Q: What surface does this antibody Fv cover on its target, the DUF5071 domain-containing protein from Lysinibacillus telephonicus?

Target: MKYILRKQFEEKHMIEAEKILNHLTLTSDNAEPHLLQLFQLLKDGKISLTNQIAEVMLRFPTEITPFLFDVFGNLEESVDLKAACLQLLVPNVPFFVKIALEDELQRIANNPTEEEKGINLDKKAHEVLNGFI

Starting Fv: VH: DVQLQESGPSLVKPSQTLSLTCSVTGDSMRGGIWSWIRKFPGNRLEYMGYVRSNGSTFYNPSLKSRISITRDTSKNQYYLDLNSVTTEDTATYYCANLFKIYWGQGTLVTVSA VL: DIVLTQSPATLSVTPGNSVSLSCRASQSVNRNLHWYQQKSHESPRLLIKYAEIRASGIPSRFRGRGRGTRFRLSINSVETEDFGMYFCQQLRSALTTFGGGTKLEIK

Computed backbone of the complex, before any changes:
Amino acid sequence: MKYILRKQFEEKHMIEAEKILNHLTLTSDNAEPHLLQLFQLLKDGKISLTNQIAEVMLRFPTEITPFLFDVFGNLEESVDLKAACLQLLVPNVPFFVKIALEDELQRIANNPTEEEKGINLDKKAHEVLNGFI
Amino acid sequence: DVQLQESGPSLVKPSQTLSLTCSVTGDSMRGGIWSWIRKFPGNRLEYMGYVRSNGSTFYNPSLKSRISITRDTSKNQYYLDLNSVTTEDTATYYCANLFKIYWGQGTLVTVSA
Amino acid sequence: DIVLTQSPATLSVTPGNSVSLSCRASQSVNRNLHWYQQKSHESPRLLIKYAEIRASGIPSRFRGRGRGTRFRLSINSVETEDFGMYFCQQLRSALTTFGGGTKLEIK
């Protein structure tokens, strides 16, 4: 019973995400509303940030900046989402986006929450900050 | 929408300080990164540096000893000071926001005795 | 410093023909490269952002491609209004840099 309901839940959100990704891959027109839908799916934990999703998001580095702010600035945000953003998005965005995130990355690096420290997010943040140039 | 406008003298003598103002309208400077760029005769573009709304700066190493970029967020303005100019500093000077991709109209500054 | 090398320096074309402009980076900039057009006495006009995305209001005859160190700007069926200077800019590093430009002129 739980397995069947969880599978239907995952399939629904994967279908929604695939529609969004197809639009963003085919055109840059009206990207922002579709990006906002994608951000909500990620923040709600309905889909995971994969390499495929990150590659599409990196076509729009300026437009994803508010999402990155929300993720790193929210102490209650999933540390798995924070880690995926640090690994897949932040190293590949332009310098001006990196510098906009610098204060929150410094907070994670130097003053992590217990959950963040538990997955070595402070060490990941240090690595990302050291790669700025 | 957003406009950036350079103002200041069009003629500066060698060894003096070139001082320019960028006035920003239609957007707040708070939370932004604000740049100066110049174009020399012969169409070479040079990034000079930026100031952030919190006052922190970055300067092109080639200009580091001579350049100062400052801001006044209450006036929605930021400034360029370039010390000890020579004729080789003759250029069109632009203010710009390169995150949102806005450029001022540019102001030609000639350095001549 | 990340050096951008644009080629050719000058490109002469008859209106209606197509052209391709090159920008090569001394090290990878990923997709962090813009293309600008600048006409005499005007500010740079953003054409292509982040290698491949046309800026708002830019005609579809302008197309950017590339990733890493090699980038191209294509202009299909050049119009008389397209003549002027073209610059690439990398935004990977704090010291953002520009290419030396390509002058597009009427043949």

A: It covers a hydrophobic patch around target P94, F95, F96 and I99, and a more polar stretch from E55 to T62. Every structure and binding effect here is computed, not measured. Numbering is sequential along each chain, and residues without a heavy-chain or light-chain label are the target's.

Q: Heavy-chain F99, in CDR-H3, rests against T62, T65, F96 and V97. Is F99I an upgrade or a downgrade?

A: A large predicted downgrade. Isoleucine reaches only F96 and the pose shifts, suggesting that the ring helps seat this version of the antibody.

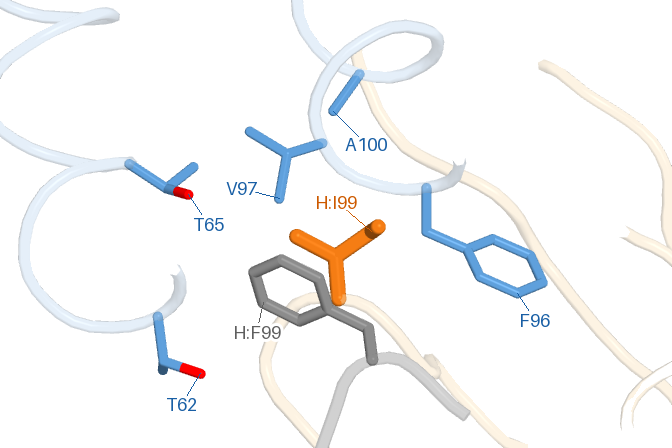
Heavy-chain F99I near T62, T65, F96 and V97, with the old side chain gray, the new one orange and target residues blue. These views use one predicted model apiece and draw its polar contacts as dashes; the description keeps to bonds found in a majority of the models.

Q: Light-chain I53, in CDR-L2, touches S28. With I53T as the only swap, does binding stay the same?

A: No, it is predicted to increase, and this candidate becomes the parent sequence. Threonine just grazes S28 and R59; a smaller, polar residue probably suits this polar edge.

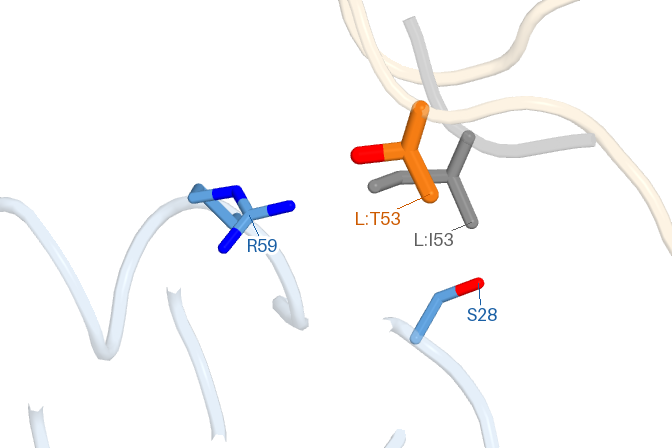
Light-chain I53T beside S28 and R59.

Q: Light-chain N32 hydrogen-bonds to the N92 backbone and touches P94, light-chain L91 pairs backbones with F95 and touches F96, and light-chain S93 meets I133. Do N32Y, L91F and S93V together weaken or strengthen the grip?

A: They weaken the predicted grip greatly, and no reliable pose emerges. Added bulk may crowd the interface, but no single swap can be blamed.

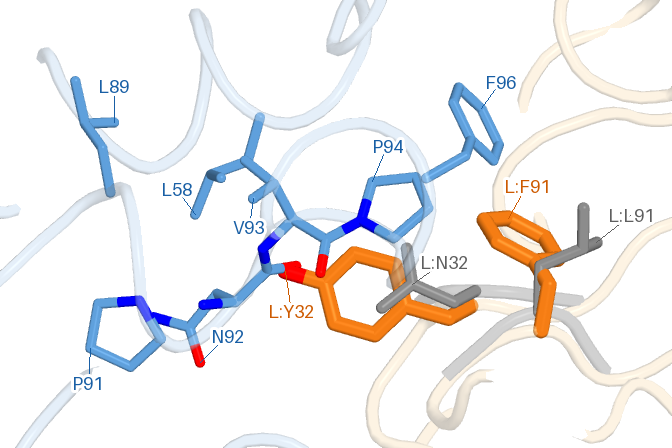
Light-chain N32Y and L91F, overlaid on the parent pose near N92, P94 and F96.

Q: Heavy-chain F99 still touches T62, T65, F96 and V97, and its backbone hydrogen-bonds to T62. How does F99E rank against the parent sequence?

A: Far below it in predicted binding. Glutamate keeps only F96, so this parent also seems to depend on the ring's wider reach.

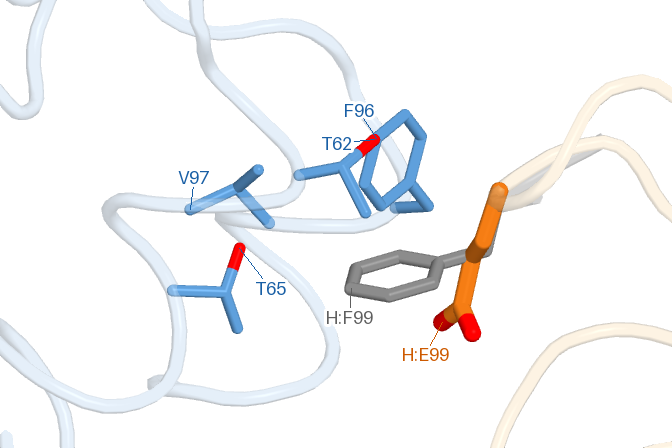
Heavy-chain F99E among T62, T65, F96 and V97.

Q: Light-chain R92, in CDR-L3, touches I133 and lies near the positive K98. Does the R92F candidate bind less or more avidly?

A: More avidly, by prediction, and it becomes the parent sequence. Phenylalanine lies against N92 and I133, with a backbone hydrogen bond to K98. Relief of charge repulsion and added packing plausibly both help. Elsewhere, heavy-chain F99 loses its T65 contact and its hydrogen bond to T62.

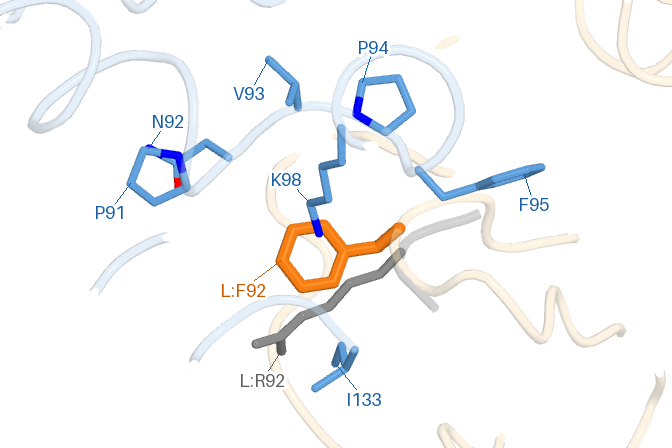
Light-chain R92F near N92, K98 and I133.

Q: Light-chain N30, in CDR-L1, sits against N92. Where does N30S land?

A: On par in predicted binding, so the parent sequence stays. Serine keeps the contact and adds a hydrogen bond to N92, apparently for little net gain.

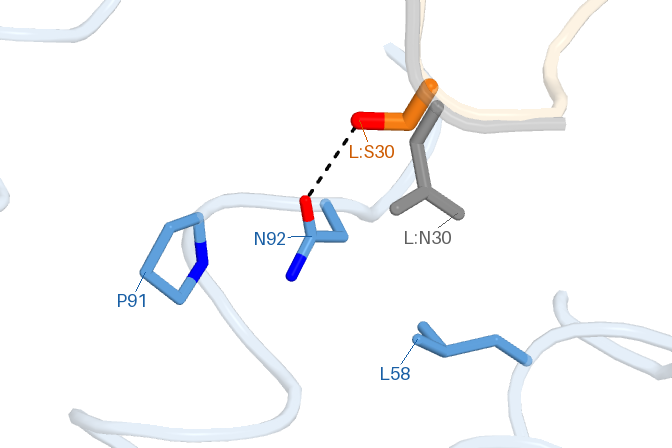
Light-chain N30S beside L58, P91 and N92.

Q: Heavy-chain S56, in CDR-H2, has no stable target contact. Is S56R an upgrade or a downgrade?

A: A predicted downgrade. Arginine only brushes D103, while light-chain contacts with L58 and I133 disappear. The local contacts don't explain why.

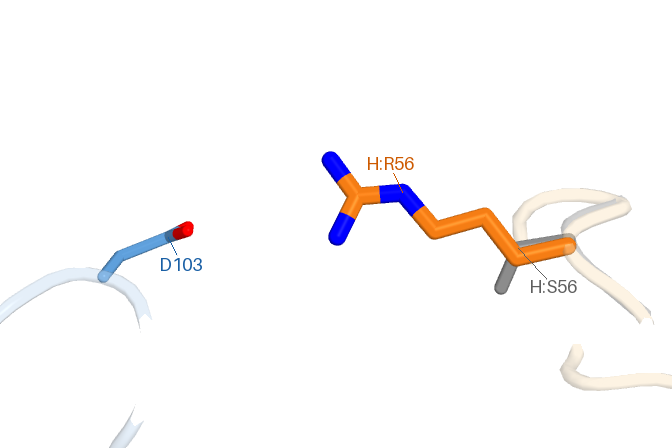
Heavy-chain S56R near D103.

Q: Heavy-chain F99 now touches just T62 and F96. With F99E alone in this parent sequence, does binding stay the same?

A: Yes, it is predicted to be about the same, and the swap is not kept. Glutamate again touches only F96, while light-chain F92 gains a backbone hydrogen bond with F95. The ring probably matters less since light-chain R92F, so a swap's cost can depend on its background.

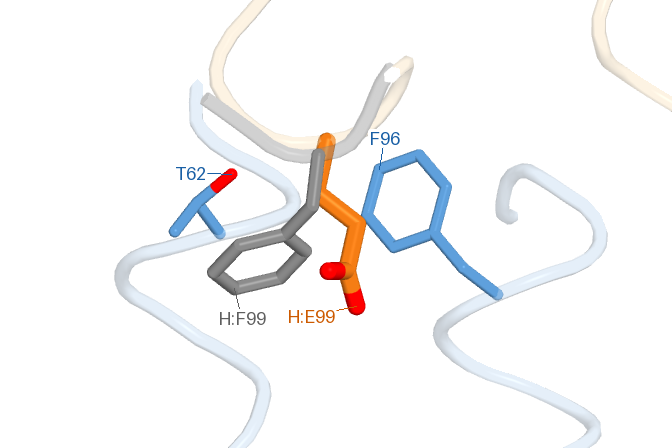
Heavy-chain F99E beside T62 and F96.

Q: Light-chain S93 contacts I133. Does S93I weaken or strengthen the grip?

A: It weakens the modelled grip. Isoleucine merely skims F95 and I133, and light-chain F92 loses I133. A branched side chain may fit this loop poorly.

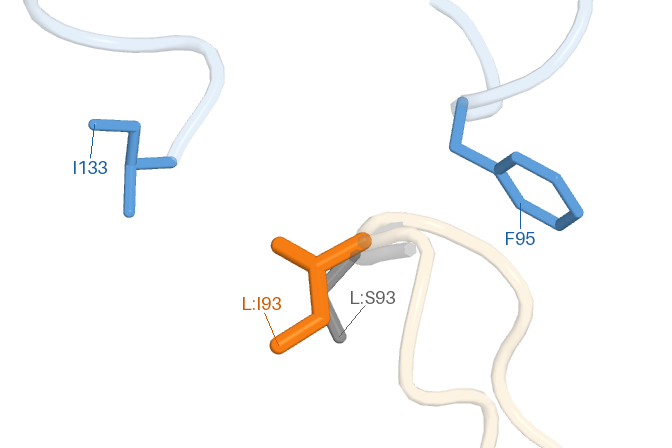
Light-chain S93I near F95 and I133.

Q: Light-chain Y50, in CDR-L2, rests on P61 and F96. How does Y50F rank?

A: Far below the parent sequence in predicted binding. Phenylalanine touches P61, P94 and F96, but CDR-L3 loses contacts with N92 and I133. The hydroxyl seems important, though its contacts in this parent don't show why.

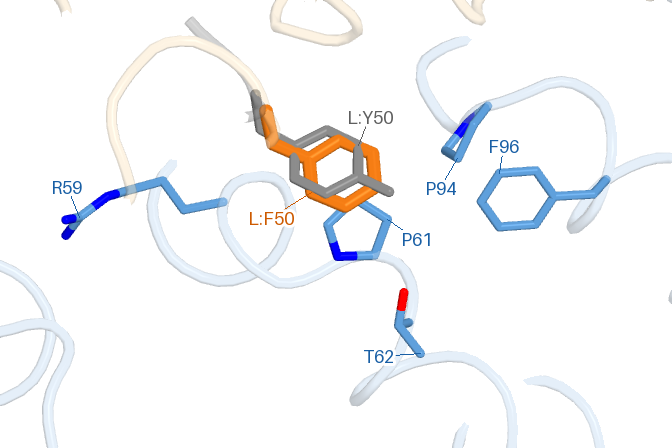
Light-chain Y50F among P61, T62, P94 and F96.

Q: Light-chain R31 forms a salt bridge with E55 and touches L58 and the like-charged R59. Light-chain N30 meets N92, and heavy-chain F99 meets T62 and F96. Does combining light-chain R31Y and N30S with heavy-chain F99E make binding less or more avid?

A: More avid, as computed, and all three enter the parent sequence. Tyrosine hydrogen-bonds to E55 and lies along E55, L58 and R59; serine keeps N92 and glutamate keeps F96. Light-chain E52 also reaches R59. The other two swaps are each neutral alone, which points toward the tyrosine and reduced repulsion, although no candidate isolates it.

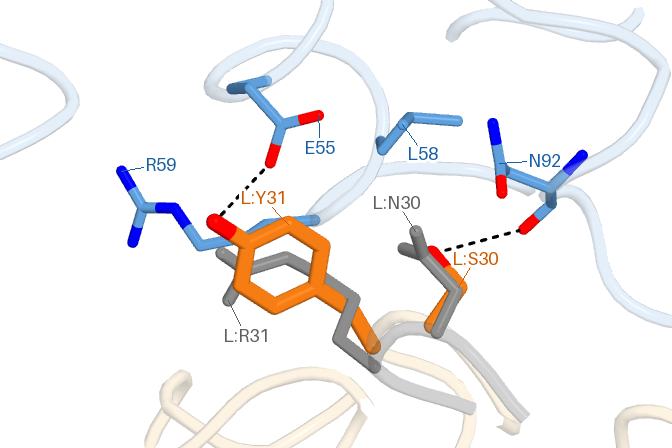
Light-chain R31Y and N30S near E55, L58, R59 and N92.

Q: Light-chain S30 touches N92, light-chain Y50 covers R59, P61 and P94, and light-chain R54 grazes S28. Where does a candidate with S30K, Y50P and R54K land?

A: Below the parent sequence, by prediction. Light-chain K30 hydrogen-bonds to N92 and light-chain K54 still grazes S28, but proline misses P94, and light-chain Y31 loses its packing. Proline may reshape the site, though the effects cannot be separated.

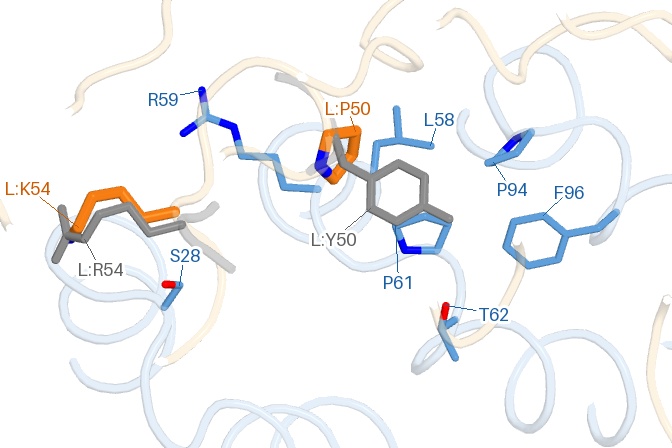
Light-chain Y50P and R54K near S28, R59, P61 and P94.

Q: Light-chain S30 meets N92, light-chain Y31 hydrogen-bonds to E55, and light-chain L91 pairs backbones with F95. Are S30N, Y31F and L91A together an upgrade or a downgrade?

A: Neither; a predicted sideways move, not carried forward. Asparagine keeps N92, alanine keeps the backbone bond, and phenylalanine covers E55, L58 and R59. Ring packing may matter more here than the hydroxyl.

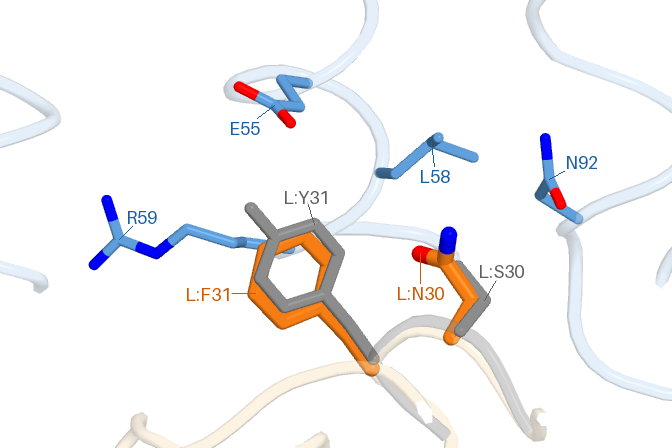
Light-chain Y31F and S30N beside E55, L58, R59 and N92.

Q: Heavy-chain I33 touches F96 and heavy-chain L98 touches F95, while light-chain F92 meets N92 and pairs backbones with F95. With heavy-chain I33V and L98V plus light-chain F92K, does binding stay the same?

A: No, it is expected to decrease. Both valines touch F95, and heavy-chain V98 also meets F96, but lysine only skims its surroundings, including K98. Renewed repulsion is one possible cause among the three swaps.

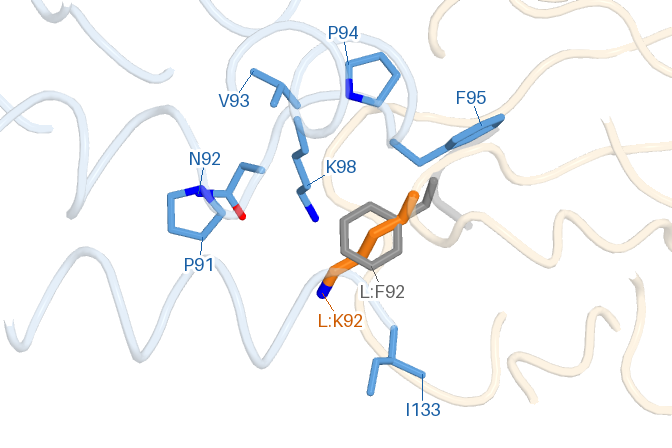
Light-chain F92K near N92, F95 and K98.

Q: Does light-chain F92N alone, replacing that ring against N92, weaken or strengthen the grip?

A: It sharply weakens the predicted grip. Asparagine hardly reaches F95, the pose shifts, and CDR-L1 loses packing against L58, N92 and P94. Since asparagine is neutral, the ring itself probably matters beyond removing a charge.

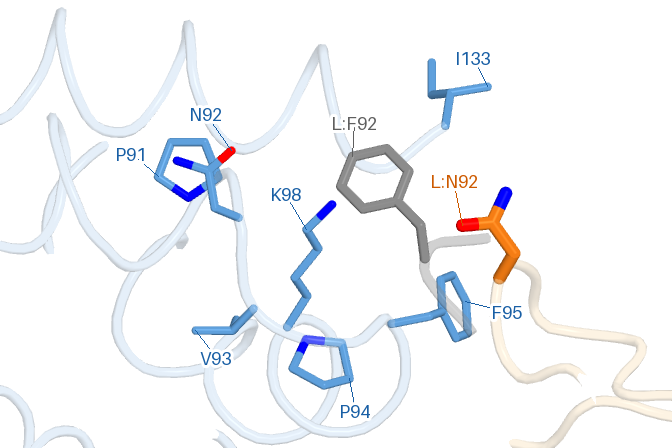
Light-chain F92N near N92, P94 and F95.

Q: Light-chain L91 has its backbone hydrogen bond with F95. How does L91V rank?

A: Level in predicted binding, so the parent sequence stays. Valine keeps the bond, as alanine does, presumably because it needs no particular side chain.

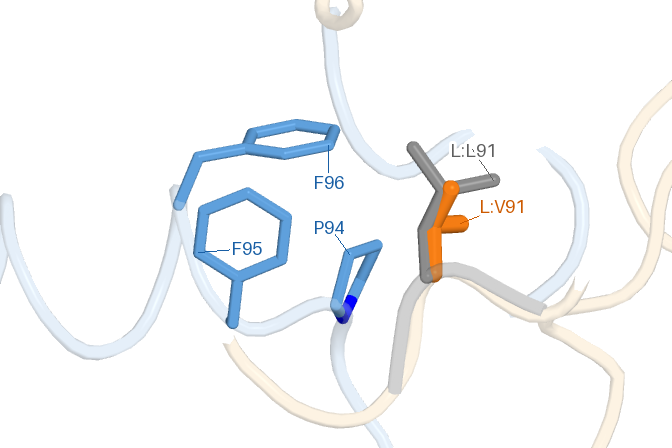
Light-chain L91V beside P94, F95 and F96.

Q: Light-chain S30 rests against N92. Does the S30E candidate bind less or more avidly?

A: Far less avidly, by prediction. Glutamate finds no stable contact, light-chain Y31 loses E55, and light-chain E52 loses its packing on R59. The extra negative charge may disfavor this loop's approach to E55.

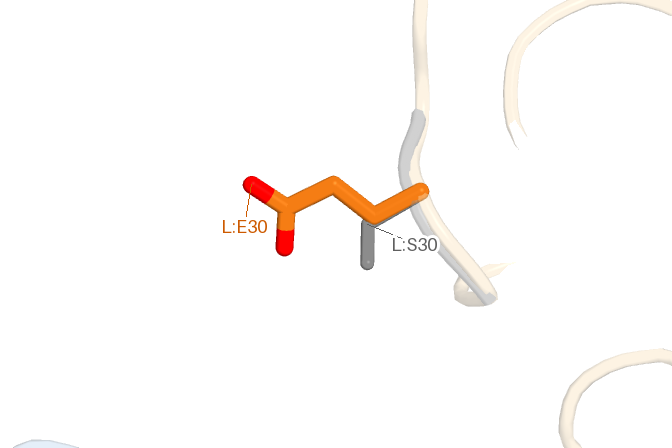
Light-chain S30E, with the parent overlaid on the new pose and no target residue close enough to draw.

Q: Which candidate is best overall?

A: The one with heavy-chain F99E and light-chain N30S, R31Y, I53T and R92F. Its predicted binding is far better than the start's, with a confidently modelled interface.

Its sequence: VH: DVQLQESGPSLVKPSQTLSLTCSVTGDSMRGGIWSWIRKFPGNRLEYMGYVRSNGSTFYNPSLKSRISITRDTSKNQYYLDLNSVTTEDTATYYCANLEKIYWGQGTLVTVSA VL: DIVLTQSPATLSVTPGNSVSLSCRASQSVSYNLHWYQQKSHESPRLLIKYAETRASGIPSRFRGRGRGTRFRLSINSVETEDFGMYFCQQLFSALTTFGGGTKLEIK

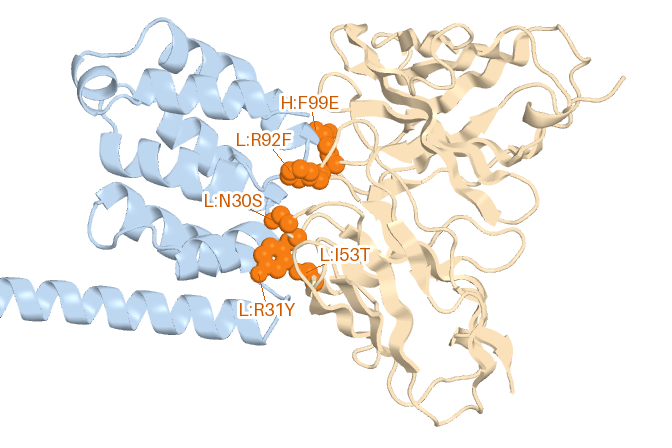
The whole final complex, with the target pale blue, the binder pale orange and changed side chains as orange spheres.

Q: What does this target want from a binder?

A: The predictions favor aromatic rings over positive charges at light-chain 92, near N92 and K98, and probably at light-chain 31, along E55, L58 and R59. They favor tyrosine at light-chain 50 and small polar residues at light-chain 30, 53 and 93. Heavy-chain I33, Y50 and L98 cover the hydrophobic patch, while light-chain 91 holds F95 through its backbone and tolerates smaller side chains.

They disfavor glutamate at light-chain 30, arginine at heavy-chain 56, and enlarging light-chain 32, 91 and 93 together. The ring at heavy-chain 99 appears dispensable only once light-chain F92 is in place.